# Side-chain swaps in a nanobody against a Chitinophaga MarR regulator

A phenylalanine sits beside a tyrosine on one helix of this site, forming an aromatic patch with charged residues nearby. The target is a MarR family transcriptional regulator from Chitinophaga, and the binder is a 126-residue nanobody. All structures and outcomes here are computed, so real binding may differ.

Target sequence: MEKCVNNFESLQFILQVLGGKWKLHILSILYFGKKRFKELEREIEGISAKMLIKELKDLEAAGIVNRQTFNTVPITVEYSLTTGGLTMKPLLEQMNEWAIKFQQTK

Starting nanobody: QVQLQESGGGLVMTGGSLRLSCAVSGRISSKTIIAWFRQAPGKEREFVSGMRYRRGSTYSADSVKDRFTISRDKTKNTVYLQMNSLKPEDTAVYYCAAGNFSLPLLALNSRNYEYWGQGTQVTVSS

This is the structural model for those sequences.
């Protein structure tokens, strides 16, 4: 009986979604609801507008963040988690629990 | 060190309103979140609403975000929880808590908070 070969390409998707300095922070904020660009920029200490744009585009391309534009004066752009993006909540909580326990180990 | 003292609990009818106060003293940083948790008998403490004390950003649980509003009065060093359209399932001891968080999502977990008030009872009757 031949062994099945596991494909680890799915794990590399994690880097696309969580990798880098800012994606986790953005996801953490959007978990609580939709936000405008300036709200995200103000809440994430130290991020530049240029970097925030890049991070949001990456998350949108990954299907995790939704971007919606409204024809208001001035034009309003809102970001939110997709239904798929919201499913990451338990994963992020488990990762945090692991990190706390690991750092408390003597 | 941070010290927290809650007040404003009591008995209220379904559909009524109540405002809780949390007096805050001690060392506050740009990362400090002051949050309200609640605990019904036999249940774990659950996150209700929190805010970054210095920056003003707010975060609320989905179950209450349309009915509860968190705010602060920096001149009185007090955080408020305005609770409207109260339901019997809102009955619990409400706690004010403080912790330092880089990521707001971590503020959902009561185990991540270092400082706690004594609690104030809210009872919603039908």
């Amino acid at each position: 009986m031949e062994k099945c070969v596991n494909n680890f390409e799915s794990l590399q998707f994690i880097l696309q979604v969580l990798g880098g300095k800012w994606k986790l922070h953005i996801l953490s904020i959007l978990y609580f609801g939709k936000k405008r660009f300036k709200e995200l920029e103000r809440e994430i200490e130290g991020i530049s507008a240029k970097m925030l744009i890049k991070e949001l585009k990456d998350l949108e391309a990954a299907g995790i963040v939704n971007r919606q534009t409204f024809n208001t004066v001035p034009i309003t752009v809102e970001y939110s988690l997709t239904t798929g993006g919201l499913t990451m909540k338990p994963l992020l909580e488990q990762m945090n629990e692991w990190a706390i326990k690991f750092q408390q180990t003597k | 060190q941070v010290q927290l003292q809650e007040s404003g609990g009591g008995l209220v009818m379904t559909g009524g309103s109540l405002r809780l106060s949390c007096a805050v003293s001690g060392r506050i940083s740009s990362k400090t979140i002051i949050a309200w948790f609640r605990q019904a008998p036999g249940k774990e403490r659950e996150f209700v609403s929190g805010m970054r004390y210095r920056r003003g950003s707010t975060y609320s649980a989905d179950s209450v975000k349309d009915r509860f509003t968190i705010s602060r009065d920096k001149t009185k060093n007090t955080v408020y929880l305005q609770m409207n359209s109260l339901k019997p399932e809102d009955t619990a001891v409400y706690y004010c808590a403080a912790g330092n968080f880089s990521l707001p999502l971590l503020a959902l977990n009561s185990r991540n908070y270092e400082y706690w008030g004594q609690g104030t009872q809210v009872t919603v009757s039908s």

Numbering is sequential along each chain and follows no antibody scheme. Every swap is in the binder, and each variant is built from the baseline, the best design so far.

## 1. p.Leu103Ile

Leu103 in CDR3 rests against target Leu24, His25 and Ser28. With isoleucine there, the complex is predicted to form about as readily, and the baseline stays. Ile103 reaches only His25, but gains elsewhere, including a salt bridge from binder Asp62 to target Lys89, may offset the losses.

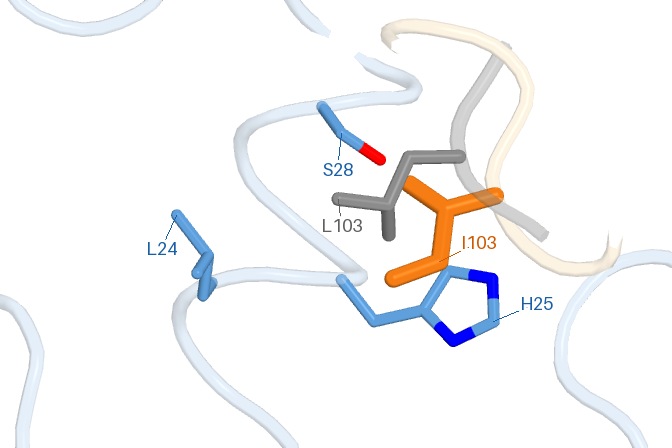
The p.Leu103Ile swap, with the old side chain gray, the new one orange, and target Leu24, His25 and Ser28 blue. Here and below, any dashes link polar atoms that lie close in one sampled model; only those that persist from model to model count as bonds in the text.

## 2. p.Tyr59His

Tyr59 in CDR2 lies against target Phe32 and hydrogen-bonds to target Glu43. The histidine variant is modelled as a far weaker binder and is dropped. It has no reliable placement on the target. Perhaps the smaller ring cannot serve both partners.

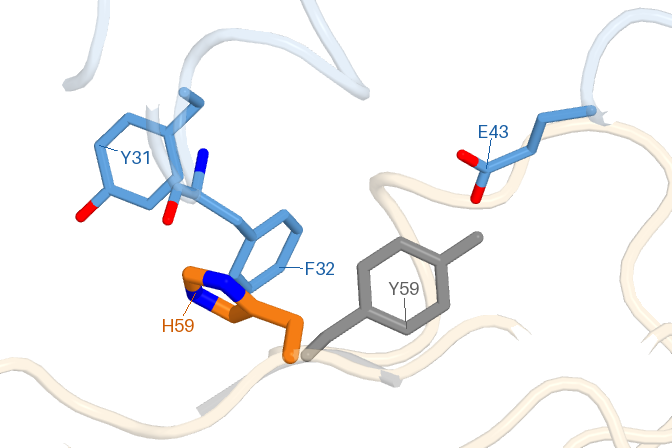
The p.Tyr59His variant laid onto the baseline pose, with target Tyr31, Phe32 and Glu43.

## 3. p.Thr58Asp

Thr58 in CDR2 only grazes target Lys35. The expected effect of aspartate on affinity is beneficial, so this becomes the baseline. Asp58 hydrogen-bonds to Lys35 through its backbone, while binder Ser30, Asp62 and Asn109 gain contacts with target Glu45, Lys89 and Ile100, respectively. A negative charge may suit the nearby lysine, though the scattered gains suggest the binder also settles differently.

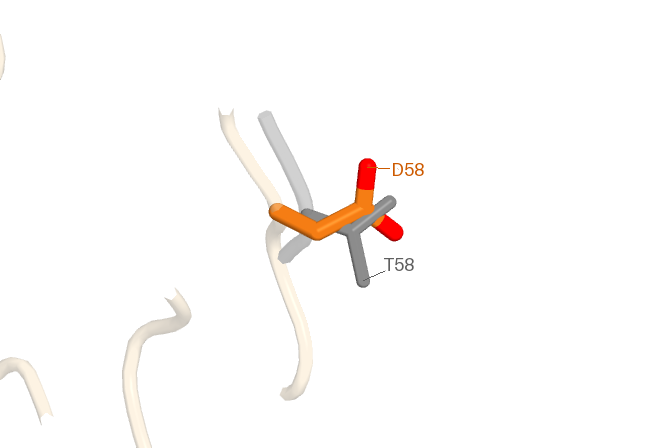
The p.Thr58Asp swap, with no target residue close enough to draw.

## 4. p.Arg55Asn

Arg55 in CDR2 hydrogen-bonds to the backbone of target Arg42 and lies against target Glu45 in a salt bridge. Carrying asparagine, the binder forms a predicted interaction that roughly matches the baseline's, and the swap is not kept. Asn55 leans on Arg42, and binder Ser57 gains a hydrogen bond to that residue, possibly making up for the salt bridge.

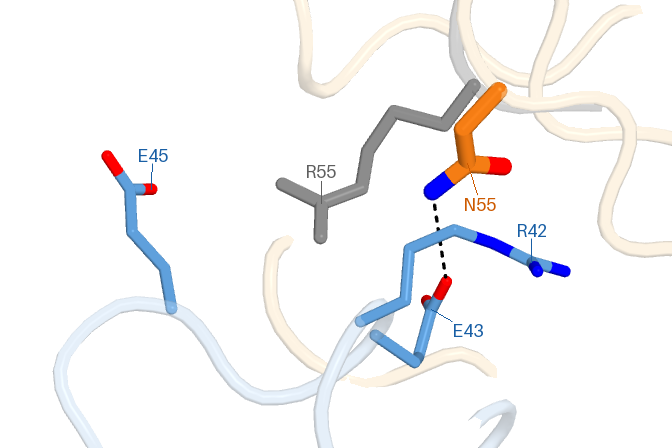
The p.Arg55Asn swap beside target Arg42, Glu43 and Glu45.

## 5. p.Pro104Ala and p.Leu108Phe

In CDR3, Pro104 contacts target Ile29 and Phe32, and Leu108 contacts target Tyr31 and Phe32. Together, the swaps are predicted to reduce affinity sharply, and both are discarded. No trustworthy pose emerges. Alanine could loosen the loop and phenylalanine could crowd the aromatic patch, but their effects cannot be separated.

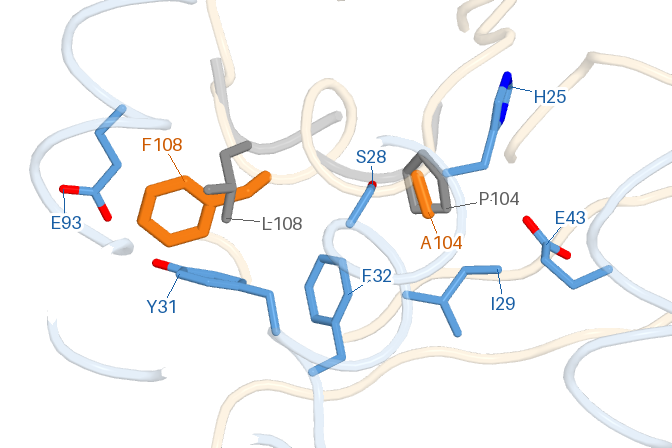
The p.Pro104Ala and p.Leu108Phe swaps among target residues including Ile29, Tyr31 and Phe32.

## 6. p.Lys31Arg

Lys31 in CDR1 scarcely reaches target Glu45. After the swap to arginine, the modelled complex forms about as readily, so lysine stays. Arg31 does make a salt bridge with Glu45, but the cost of taking water away from both charges may cancel the benefit.

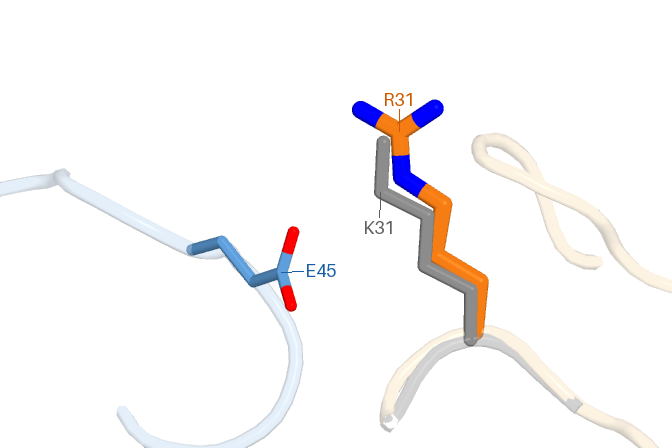
The p.Lys31Arg swap beside target Glu45.

## 7. p.Tyr59Val

Valine replaces the CDR2 tyrosine that spans target Phe32 and Glu43. This variant is computed to be much the weaker binder and is set aside. Its position on the target is uncertain. Valine is hydrophobic but has no ring or hydroxyl, so greasiness alone seems insufficient.

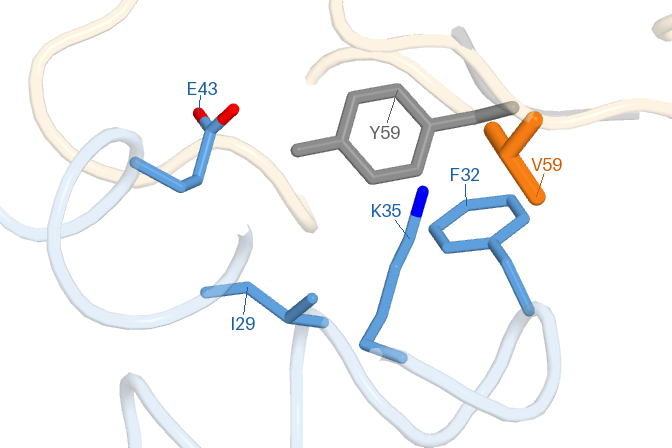
The p.Tyr59Val variant laid onto the baseline pose, with target Ile29, Phe32, Lys35 and Glu43.

## 8. p.Ser57Arg and p.Tyr59Leu

Ser57 and Tyr59 in CDR2 both hydrogen-bond to target Glu43, and the tyrosine also touches target Phe32. The predicted effect of the pair on affinity is severely detrimental, and neither swap is kept. There is no dependable complex to inspect. Losing tyrosine could be enough, given variants 2 and 7, so the effect of Arg57 remains unknown.

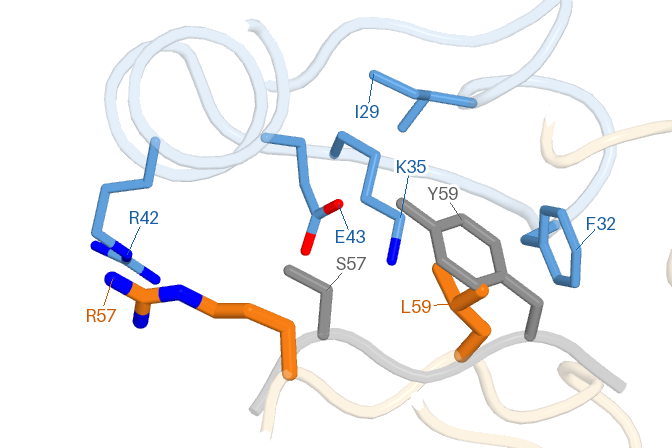
The p.Ser57Arg and p.Tyr59Leu swaps with target Ile29, Phe32, Lys35, Arg42 and Glu43.

## 9. p.Leu106Ser

Leu106 in CDR3 just brushes target Asn96. With serine, the binder is expected to interact more strongly, and this becomes the baseline. Ser106 is equally marginal, but binder Tyr59 and Leu103 gain packing against target Glu43 and Ser28, respectively, while binder Arg55 loses its bond to target Arg42. A small polar residue may suit a spot where leucine has little to bury itself against.

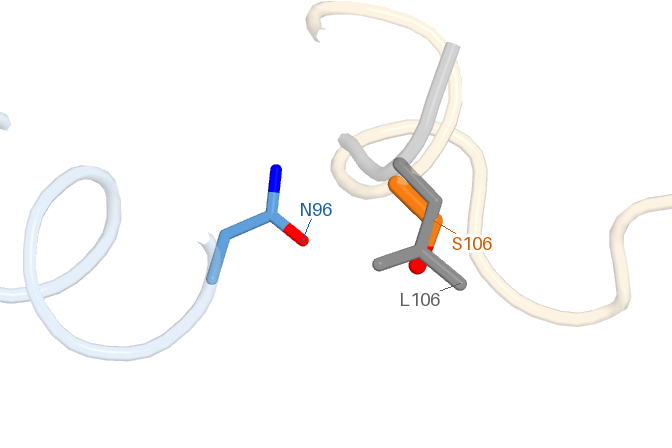
The p.Leu106Ser swap beside target Asn96.

## 10. p.Leu108Arg

Leu108 in CDR3 covers target Tyr31 and Phe32. Arginine is predicted to reduce affinity, so leucine stays. Arg108 still touches both rings, adding a hydrogen bond to Tyr31 and a salt bridge with target Glu93. However, binder Tyr59, Leu103 and Leu105 all lose contacts, suggesting that the long, charged side chain disturbs the surrounding fit.

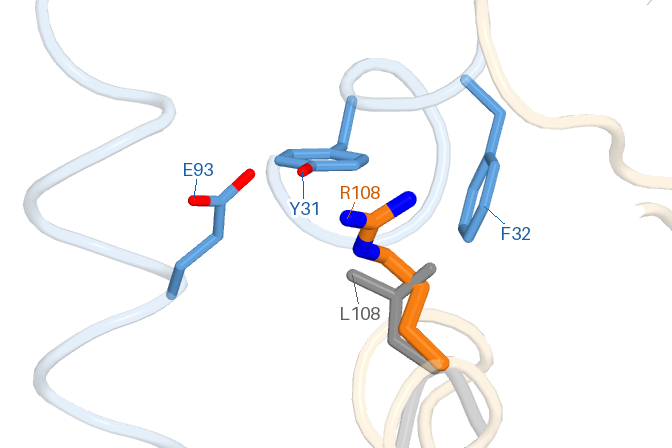
The p.Leu108Arg swap with target Tyr31, Phe32 and Glu93.

## 11. p.Leu105His and p.Asn109His

In CDR3, Leu105 nestles among target Ser28, Tyr31 and Leu92, its backbone bonding to target Ser28 and Asn96. Binder Asn109 hydrogen-bonds to target Glu97 and touches target Ile100. With both histidines, the complex is predicted to form far less readily, and the pair is rejected.

His105 keeps the same packing partners and adds hydrogen bonds, but loses the bond to Asn96. His109 switches to target Glu93, and binder Asp62 loses its salt bridge. Placing a polar ring in a largely hydrophobic spot may be costly, though either swap could be responsible.

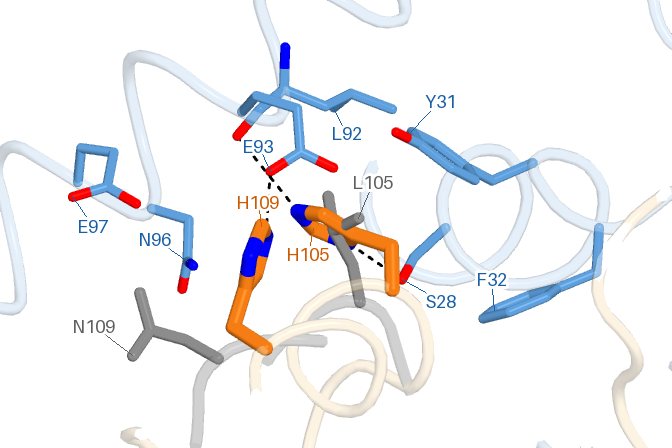
The p.Leu105His and p.Asn109His swaps among target residues including Ser28, Tyr31, Leu92, Glu93 and Glu97.

## 12. p.Arg55Asn and p.Asn112His

Arg55 in CDR2 now hydrogen-bonds to the backbone of target Glu43, and Asn112 in CDR3 touches target Ile100. The double variant is modelled as the weaker binder and is dropped. Asn55 rests on target Arg42 and His112 stays on Ile100, while binder Tyr59 and Leu103 lose some packing. Variant 4 points suspicion toward His112, but it was built on a different baseline.

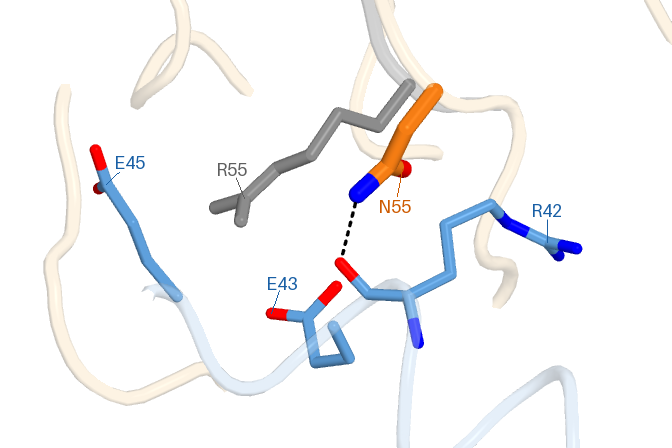
The p.Arg55Asn swap with target Arg42, Glu43 and Glu45.

## 13. p.Tyr59Arg

In this baseline, Tyr59 of CDR2 contacts target Ile29, Phe32 and Glu43, hydrogen-bonding to the last. Arginine's expected effect on affinity is strongly detrimental, so tyrosine remains. No convincing arrangement is found. Arginine could in principle pair with glutamate, but probably cannot reproduce the ring's fit.

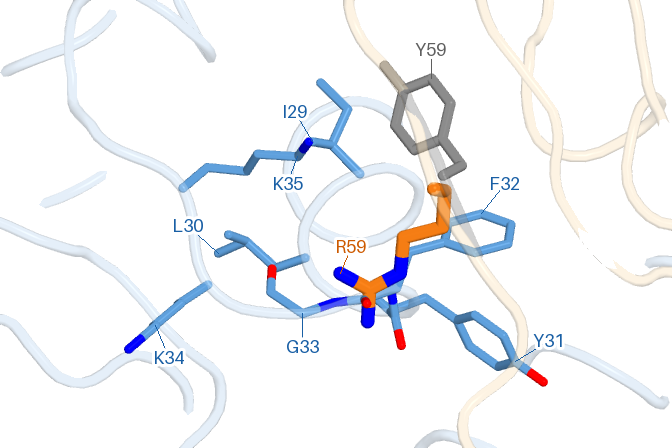
The p.Tyr59Arg variant laid onto the baseline pose, with target Ile29 through Lys35.

## 14. p.Arg55Thr and p.Asn109Ser

Arg55 in CDR2 bonds to the backbone of target Glu43, while Asn109 in CDR3 meets target Glu97 and Ile100. Carrying threonine and serine, the binder forms a stronger predicted interaction, and both swaps enter the baseline.

Thr55 lies against target Arg42 and hydrogen-bonds to Glu43, whereas Ser109 hardly meets the target. Binder Ser57 shifts its hydrogen bond from Glu43 to target Lys35. Shorter side chains may let the loops seat more comfortably, but neither swap can take the credit alone.

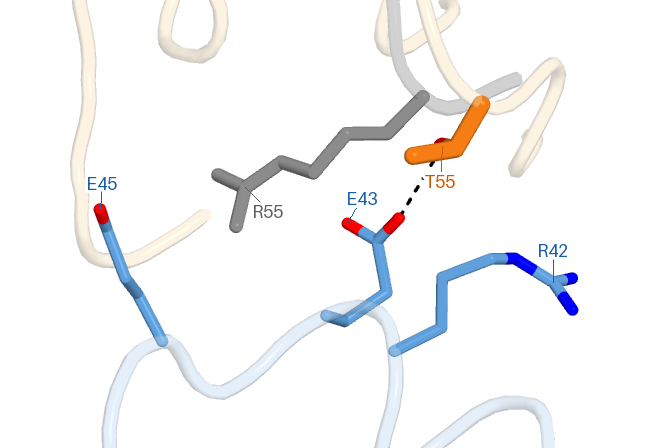
The p.Arg55Thr swap with target Arg42, Glu43 and Glu45.

## 15. p.Tyr59Arg

In the altered CDR2, Tyr59 still touches target Ile29 and Phe32 and bonds to target Glu43. Compared with this baseline, arginine is predicted to reduce affinity greatly and is not adopted. The pose is again unresolved, suggesting that the need for tyrosine survives the nearby change.

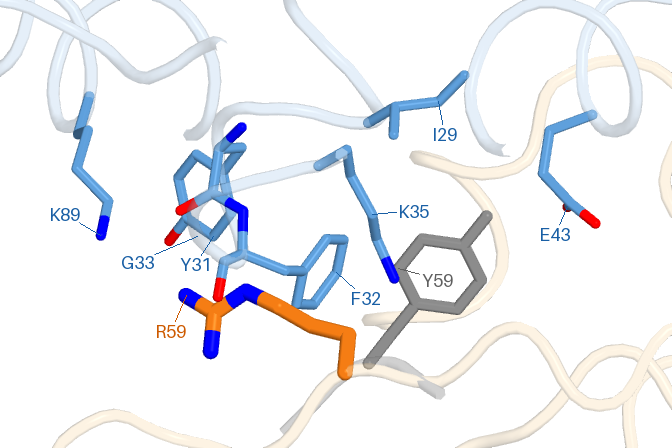
The p.Tyr59Arg variant laid onto the baseline pose, with target residues including Ile29, Phe32 and Glu43.

## 16. p.Leu103Gly

Leu103 in CDR3 sits against target Leu24, His25 and Ser28. With glycine, the computed complex forms less readily, so leucine is retained. Gly103 makes no lasting contact, and binder Leu105 loses its backbone bond to Ser28, while CDR2 contacts rearrange. Removing the side chain probably costs both packing and loop rigidity.

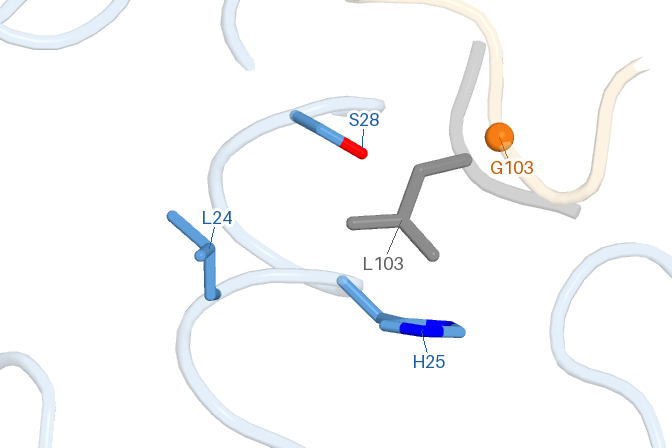
The p.Leu103Gly swap with target Leu24, His25 and Ser28.

## What this target wants from a binder

The best design is variant 14, which carries p.Arg55Thr, p.Thr58Asp, p.Leu106Ser and p.Asn109Ser. It is predicted to bind far better than the start, and its interface is modelled with confidence.

Final sequence: QVQLQESGGGLVMTGGSLRLSCAVSGRISSKTIIAWFRQAPGKEREFVSGMRYRTGSDYSADSVKDRFTISRDKTKNTVYLQMNSLKPEDTAVYYCAAGNFSLPLSALSSRNYEYWGQGTQVTVSS

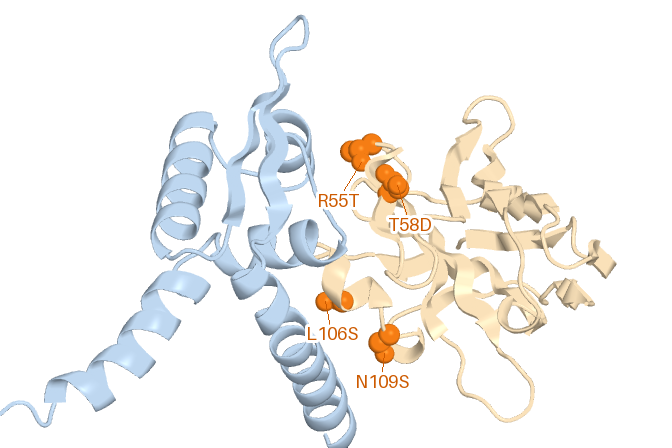
The final complex, with the target pale blue, the binder pale orange, and side chains that differ from the start as orange spheres.

The predictions most clearly favor tyrosine at binder position 59, where it joins packing against target Ile29 and Phe32 with a hydrogen bond to target Glu43. They also favor a nonpolar CDR3 surface of Leu103, Pro104, Leu105 and Leu108 along the target's Leu24 to Phe32 stretch. Isoleucine is tolerated at 103, while the evidence for 104 and 105 comes only from paired swaps.

Around that core, the predictions favor short polar side chains: Asp58, Ser106, and Thr55 together with Ser109. Binder Arg52 and Asp62 form salt bridges with target Glu43 and Lys89, respectively, although no variant tests those positions.

The changes to avoid, on these predictions, are replacing Tyr59, stripping the side chain from 103 and putting arginine at 108. Extra polar contacts are an unreliable guide: a new salt bridge brings no expected gain at binder position 31, and accompanies a loss at 108.